Replacements in a minibinder against dCMP deaminase

The target is dCMP deaminase, with the sequence: MKWDLFWLGLARYTSAASKDPSTKVGAVVVNDKRQVISLGYNGFPRKVADTPERLNNRDEKYKLVVHAEANAIVNATGPLDGCTLYVWPFMPCSGCAGLIAQAGIKRVVSLPDDNPRWAASFEVTRSLFAEVGIELVLLPHPIGAAGLVLSSFMDDLRPDS

The starting binder has the sequence: QETLEELMNSPEAARLQERLANGVPQAQQEFAQFQERLFEAADAEEEQMENMSEEERERAEEAMARLPEFMGRMLHARQENQRRRSQ

Backbone model:
């Protein structure tokens, strides 16, 4: 099995728990023994009410939301040093890049995203990761993988699958 | 040799999920060992897919497709218990 794709699939599964009406992000942290250290999805902090008014108000949502990557770091049940972070469906923004570096995470795996709104933030993340020696891996979307028929969970990334 | 489908549907898996949810001290190591067996089964089945009948391949592919959800349920039970303890 291609284990990076499996871990991204777990991150996708995790993202379904997010109550965000527009953007659901999931994160999984795995150590070098393939043990999951934590899961995270984007959402409001503990004890903050998930009211429809807040969730559908972009300005308020952005003030309150904790990113999936940050939640995974805070939820960690063991050392993060040397771990790999999987993020679905796109790479960490610049706001999380510093936390990831501070946690000692050595490798980040995600999918490419060409949304121009995030390009500047992603370039900051790439620059920081290159400086501190964090490997960033962007796997091709499974639909583009020639000759490979992936599990049915990956079929959700295809048109009409 | 245990198949991925047999492992995921086993009474052992159900008991382990309950033990993780209840915060049993040894459940973390038990889960790590069970996970190794799951991953070994998945690797072995993937290596043998070209030699499987159509029916066998479909079952193996279905089991592999369900593995992320299975792992997610186990890990969610563990993480939910840890949050309750921190309150």
């Amino acid at each position: 099995m291609k284990w990076d794709l499996f871990w991204l699939g777990l991150a996708r599964y995790t993202s379904a728990a997010s109550k965000d009406p527009s953007t659901k992000v999931g994160a999984v942290v795995v150590n070098d023994k393939r043990q999951v250290i934590s899961l995270g999805y984007n959402g409001f902090p503990r004890k903050v009410a998930d009211t429809p008014e807040r969730l559908n108000n972009r300005d308020e949502k952005y003030k309150l939301v904790v990113h999936a990557e940050a939640n995974a770091i805070v939820n960690a049940t063991g050392p993060l040093d040397g771990c790999t972070l999987y993020v679905w469906p796109f790479m960490p923004c610049s706001g999380c890049a510093g936390l990831i570096a501070q946690a000692g995470i050595k490798r980040v795996v995600s999918l490419p995203d060409d949304n121009p709104r995030w390009a500047a933030s992603f370039e900051v993340t790439r620059s920081l990761f290159a400086e501190v020696g964090i490997e960033l891996v962007l796997l091709p979307h499974p639909i583009g993988a020639a000759g490979l028929v992936l599990s049915s969970f990956m079929d959700d990334l295809r048109p009409d699958s | 040799q245990e198949t991925l489908e047999e492992l995921m549907n086993s009474p052992e898996a159900a008991r382990l999920q309950e033990r993780l949810a209840n915060g049993v001290p040894q459940a973390q190591q038990e889960f790590a060992q069970f996970q190794e067996r799951l991953f070994e089964a998945a690797d072995a089945e993937e290596e043998q897919m070209e030699n499987m009948s159509e029916e066998e391949r479909e079952r193996a592919e279905e089991a592999m497709a369900r593995l992320p959800e299975f792992m997610g349920r186990m890990l969610h039970a563990r993480q939910e218990n840890q949050r309750r303890r921190s309150q």

Nothing here comes from a binding experiment; every structure and outcome is a prediction.

1. Do L67F and M71L, both in the binder's fourth helix, make it a weaker binder of the target? Result: No, a stronger one is predicted, and both replacements carry forward into the incumbent, the best design so far. Position 67 rests against target F6 before and after, now with an aromatic ring. L71 keeps methionine's contact with F6 and also reaches target W7. Elsewhere, binder E46 gains a salt bridge to target K2 and binder S86 a hydrogen bond to target R46, while binder D43 and L75 ease away from target W3 and L10, respectively. A closer hydrophobic fit around F6 and W7 may explain the gain, but neither replacement can take sole credit.

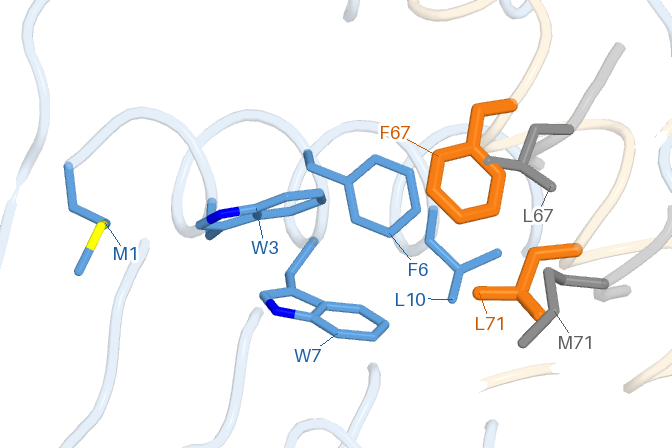
L67F and M71L beside target W3, F6, W7 and L10, with old side chains in gray, new ones in orange and target residues in blue. The close-ups each come from a single predicted structure, whose polar contacts are dashed; only those that persist from model to model count as bonds in the text.

2. If a variant with R66E and R78V in the fourth helix were built, would it beat the incumbent at binding the target? Result: Probably not; it is predicted to fall short. Position 66 has no lasting contact with the target as either residue. R78, however, hydrogen-bonds to the backbone of target V36, which a short, nonpolar valine side chain cannot do. The bond from binder S86 to target R46 also disappears. Losing these bonds is a plausible cause, though the charge reversal at 66 may contribute.

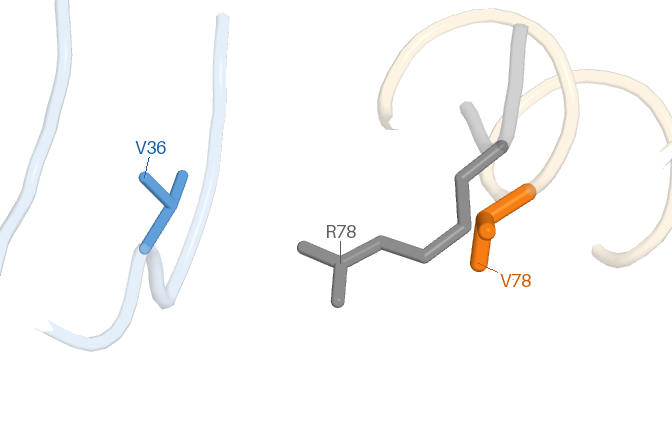
R78V beside target V36.

3. What do Q35W, in the binder's third helix, and A65L, in its fourth, do to complex formation? Result: Complex formation is predicted to be disfavoured, so both are dropped. Binder Q35 only grazes the target's R34–V36 loop, whereas tryptophan lies against that loop and target W7 and hydrogen-bonds to the R34 backbone. L65 likewise turns a glancing approach into packing with target V149 and F153. Binder A42 loses touch with target W3, hinting that the added bulk shifts the fit, but the mostly richer contacts do not explain the decline.

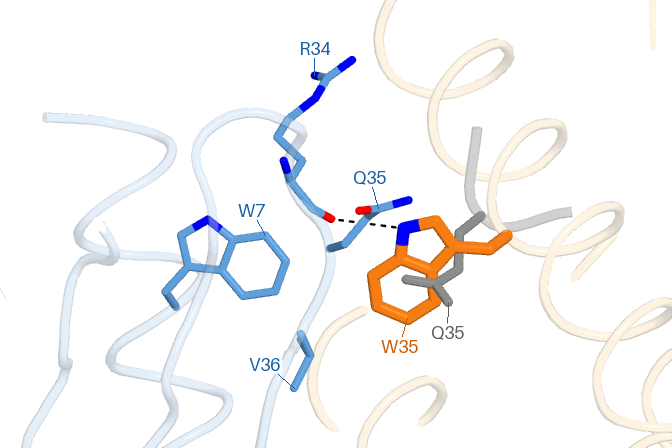
Q35W with target W7, R34, Q35 and V36.

4. Do M64I and P68G, in the fourth helix, favour or disfavour binding? Result: In the prediction they do neither, and the incumbent stays. Position 64 trades target W3 for target F6, one aromatic neighbour for another. P68 sits against target F6 and F153, while glycine, having no side chain, only skims them and L10. The tie suggests that proline's packing is dispensable here, unless I64 makes up for it.

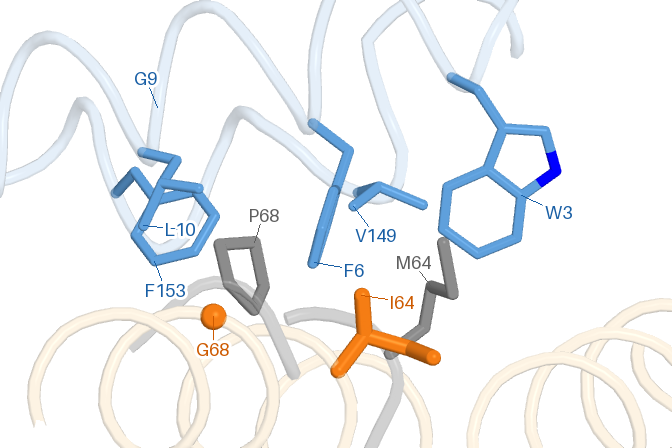
M64I and P68G among target W3, F6, L10 and F153.

5. Is the D43E variant, altered in the third helix, a weaker or stronger partner for the target? Result: Apparently neither, going by the prediction, so D43 remains. Aspartate forms a salt bridge with target R34. Glutamate, one methylene longer, preserves it and also leans on target W3. Meanwhile, binder L75 loses contact with target L39, and binder S86 its bond to target R46. Either acid seems able to serve R34.

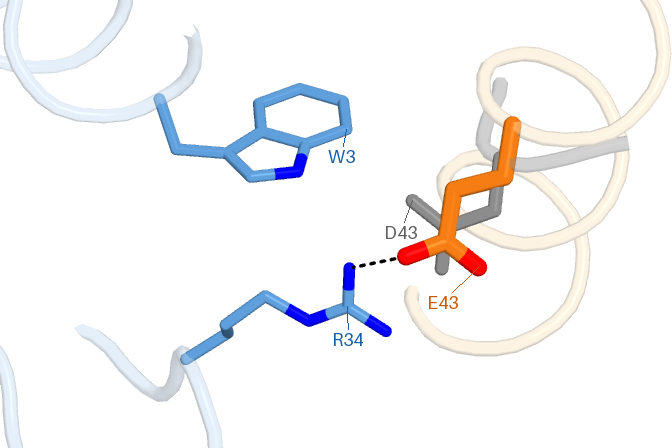
D43E between target W3 and R34.

6. Is binding enhanced by D43Y, at the same third-helix position? Result: No, predicted binding is diminished, and the replacement is discarded. Tyrosine lies against target W3 but, being uncharged, gives up the salt bridge to target R34. Glutamate reached W3 while keeping that bridge and did no harm, so the missing negative charge is the likely reason.

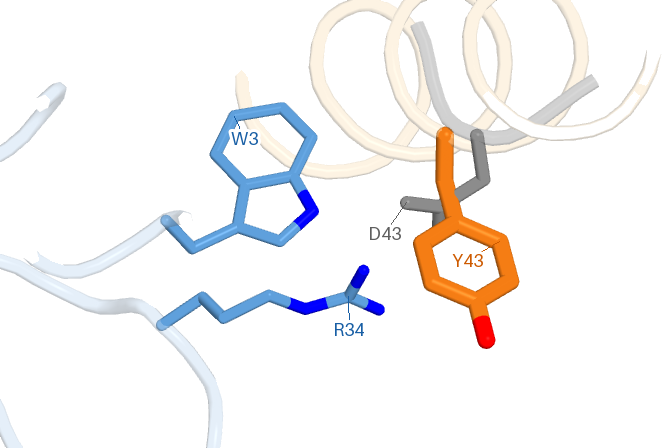
D43Y next to target W3 and R34.

7. Do R66F and F67L, neighbours in the fourth helix, make this a weaker binder? Result: Yes, it is predicted to be weaker, and the incumbent stands. Position 66 again finds no regular partner on the target, so the new ring probably adds exposed hydrophobic surface to no benefit. Position 67 returns to its starting leucine and still meets target F6. Phenylalanine may fit F6 better, but the contact partners are unchanged and do not reveal which replacement is responsible.

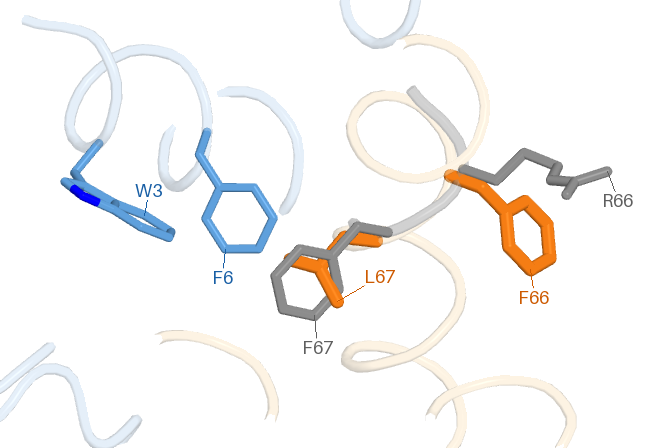
F67L and R66F, with target W3 and F6.

8. Would a variant with A65H and E69I in the fourth helix, if built, outdo the incumbent? Result: Probably not; they are expected to be even, and neither replacement is kept. Histidine, like alanine, merely brushes target V149 and S152. Position 69 leaves target Y13 and settles against target F153 and D156. Binder L75 regains target L10, and a close approach of like charges between binder R83 and target R46 goes away. These apparent benefits bring no net gain, perhaps because the Y13 contact is given up.

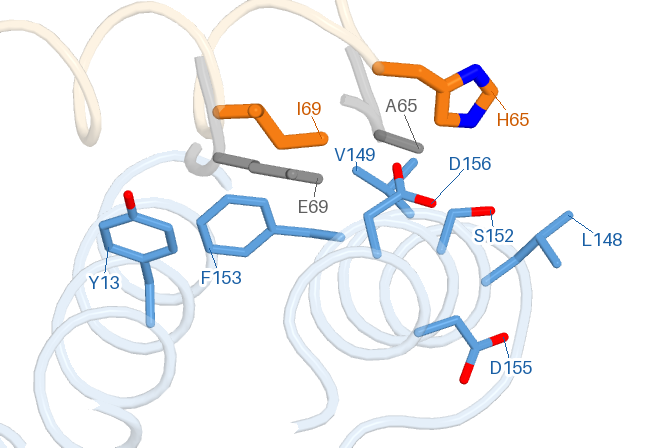
A65H and E69I near target Y13, V149, S152, F153 and D156.

9. How do P68A and E69M, in the fourth helix, affect complex formation? Result: They are predicted to leave it unaffected, and the incumbent is retained. Alanine touches target F6 and F153 just as proline does. Methionine at 69 moves from target Y13 to F153 and D156, as isoleucine did. Together with round 8, this suggests that a hydrophobic residue at 69 exchanges one contact surface for another of similar worth.

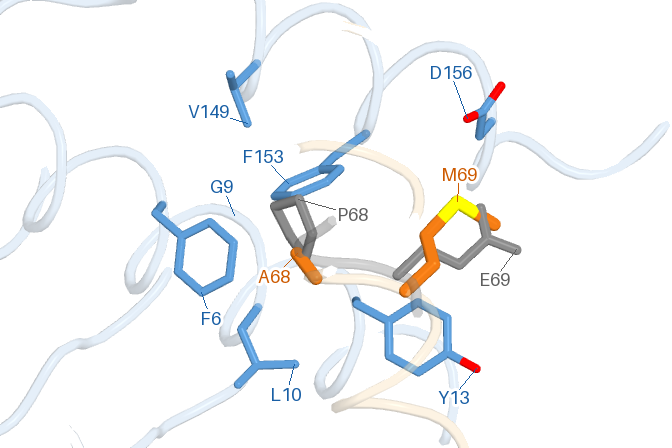
P68A and E69M with target F6, Y13, F153 and D156.

10. Do F39I, in the third helix, and F67L, in the fourth, favour or disfavour binding? Result: They are predicted to disfavour it and are set aside. F39 nestles among target W3, F6, W7 and R34; the smaller isoleucine no longer reaches F6. L67 still touches F6. The design gains a hydrogen bond from binder Q35 to the target V36 backbone, and contacts of binder D43 with target W3 and binder P68 with target L10, yet these evidently fail to compensate. Removing rings from around F6 probably hurts, although F67L also featured in the decline of round 7, so F39I cannot be blamed alone.

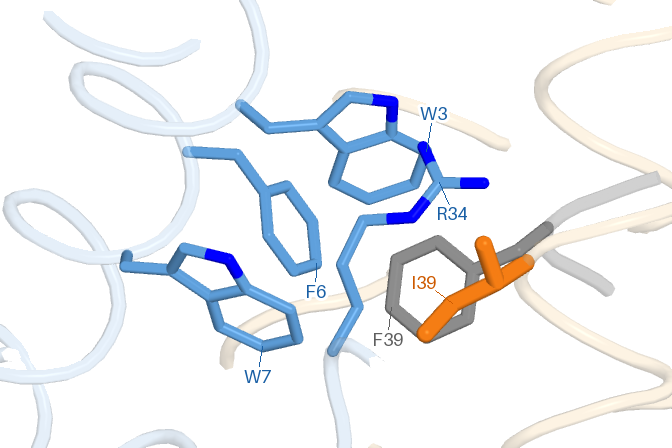
F39I among target W3, F6, W7 and R34.

11. Is a variant with D43E in the third helix and H76F in the fourth a weaker or stronger partner? Result: Stronger, the prediction says, and it becomes the incumbent. H76 hardly reaches target L39. Phenylalanine beds into a patch formed by target Y13, T14 and A17 on a helix and L39 and Y41 on a strand, a largely nonpolar surface that suits a hydrophobic ring. E43 again keeps the salt bridge to target R34 and adds contact with W3, and binder Q35 gains a hydrogen bond to the R34 backbone. Since D43E alone made no difference in round 5, H76F is the likely source of the gain.

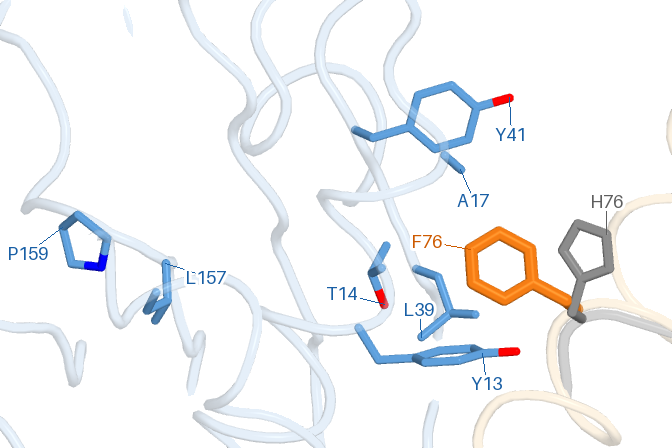
H76F with target Y13, T14, A17, L39 and Y41.

12. Does E43Y, in the third helix, enhance binding to the target? Result: No, computed binding is diminished, so E43 stays. Tyrosine lies against both target W3 and R34, but the salt bridge is gone, as is the hydrogen bond from binder Q35 to the R34 backbone. This echoes round 6: touching the arginine seems a poor substitute for pairing with its charge.

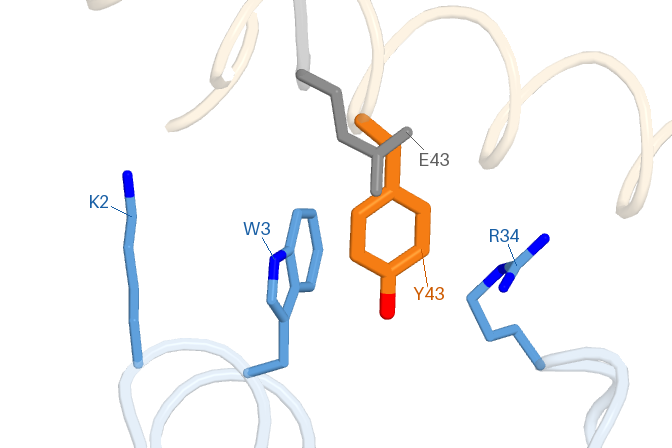
E43Y beside target W3 and R34.

13. Does P68M, in the fourth helix, weaken the binder? Result: No, it is predicted to strengthen it, and M68 joins the incumbent. Proline meets target F6 and F153. The long, flexible methionine keeps both and extends to target G9, L10 and L150, using the room left by the missing side chain of G9. Binder A65 also comes to rest on target F153, although binder Q35 loses its bond to the R34 backbone. Variants with glycine or alanine at 68 only matched proline, so filling this hydrophobic space probably matters more than removing a helix-straining residue.

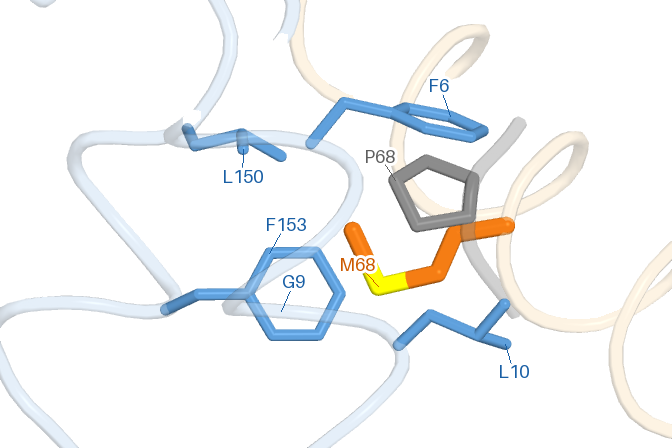
P68M among target F6, G9, L10, L150 and F153.

14. Would a variant with R73K and Q79F in the fourth helix bind better than the incumbent? Result: Probably not; it is expected to fall short and is not adopted. Position 73 stays positive and only grazes target Y13 either way. Q79 hydrogen-bonds to the backbone of target L39 and lies against L39 and N75. Phenylalanine cannot make that bond and retains only a faint touch of N75. This is the likelier cause, since exposed backbone on a strand calls for a polar partner.

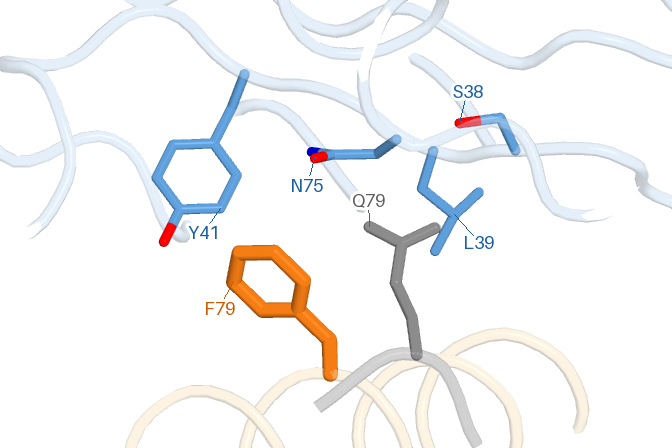
Q79F near target S38, L39, Y41 and N75.

15. What do A32N, in the third helix, and E62M, in the fourth, do to complex formation? Result: It is predicted to be favoured, and both enter the incumbent. Asparagine turns alanine's marginal contact with target Q35 into a closer one, placing a polar side chain beside a polar loop residue. M62 just brushes target S152, where glutamate had no consistent contact. Binder Q35 recovers its hydrogen bond to the target R34 backbone. A better seat on the loop may help, but these modest changes do not show which replacement matters.

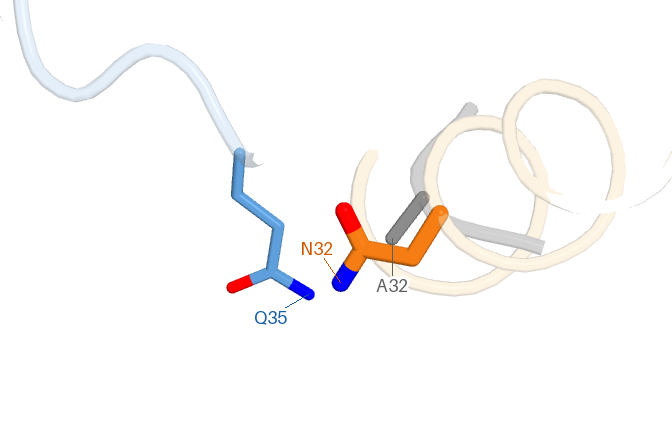
A32N beside target Q35.

16. Do F39Y, in the third helix, and M68P, in the fourth, favour or disfavour binding? Result: The prediction is that they disfavour it, and the incumbent holds. Tyrosine adds hydrogen bonds to target W7 and the R34 backbone but loses target F6. Proline gives up target G9 and L10. Binder Q35 shifts its backbone bond from target R34 to V36 and meets target Q35, and binder Q28 reaches target T77, while binder L71 loses W7 and binder R78 its bond to V36. Given round 13, emptying the space at 68 is a likely cost.

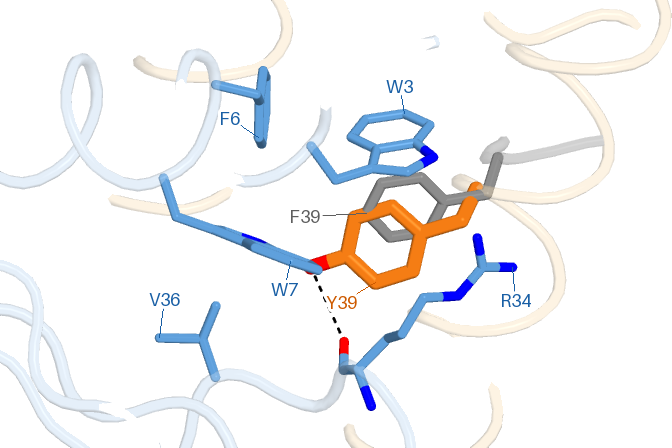
F39Y with target W3, F6, W7, R34 and V36.

17. Is a variant with F39Y and E40D, both in the third helix, a weaker or stronger partner? Result: Apparently neither; predicted binding is about level, and the incumbent remains. Position 40 stays clear of the target. Y39 again loses target F6 and hydrogen-bonds to the R34 backbone, while binder Q35 loses its own bond there and binder M64 parts from target W3. Gains and losses seem to cancel. Tyrosine thus looks tolerable at 39, which points further to M68P as the trouble in round 16.

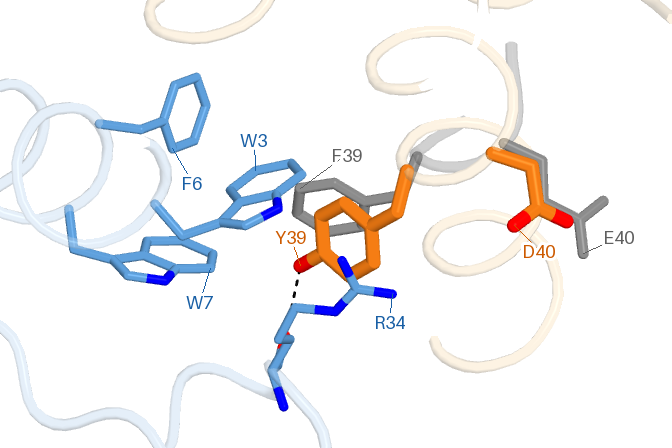
F39Y and E40D, with target W3, F6, W7 and R34.

The best design is the incumbent from round 15, carrying A32N, D43E, E62M, L67F, P68M, M71L and H76F. It is predicted to bind far better than the starting binder, and its interface is modelled with confidence.

Its sequence is: QETLEELMNSPEAARLQERLANGVPQAQQEFNQFQERLFEAAEAEEEQMENMSEEERERAEMAMARFMEFLGRMLFARQENQRRRSQ

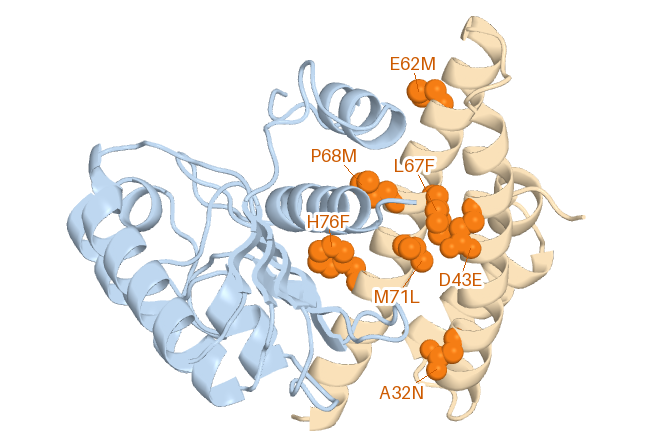
The whole final complex, with the target in pale blue, the binder in pale orange and side chains that differ from the start as orange spheres.

For this target, the predictions favour a hydrophobic core with well-placed polar contacts around it. Target W3, F6 and W7 are covered by binder F39, M64, F67 and L71, with an aromatic ring preferred at 39 and probably at 67. Position 68 does best with a long nonpolar side chain such as methionine, reaching target G9, L10 and F153. Position 76 suits phenylalanine, against target Y13, T14, A17, L39 and Y41.

On the polar side, they favour an acid at 43 for target R34, and keeping binder Q35, R78 and Q79 to bond with the backbone of target R34, V36 and L39, respectively. N32 and M62 are supported only as a pair. The predictions argue against tyrosine at 43, a return to proline at 68 and, less directly, nonpolar residues at 78 or 79. Bulk added at 35 and 65 together also fares poorly, so extra contacts alone are no assurance of better predicted binding.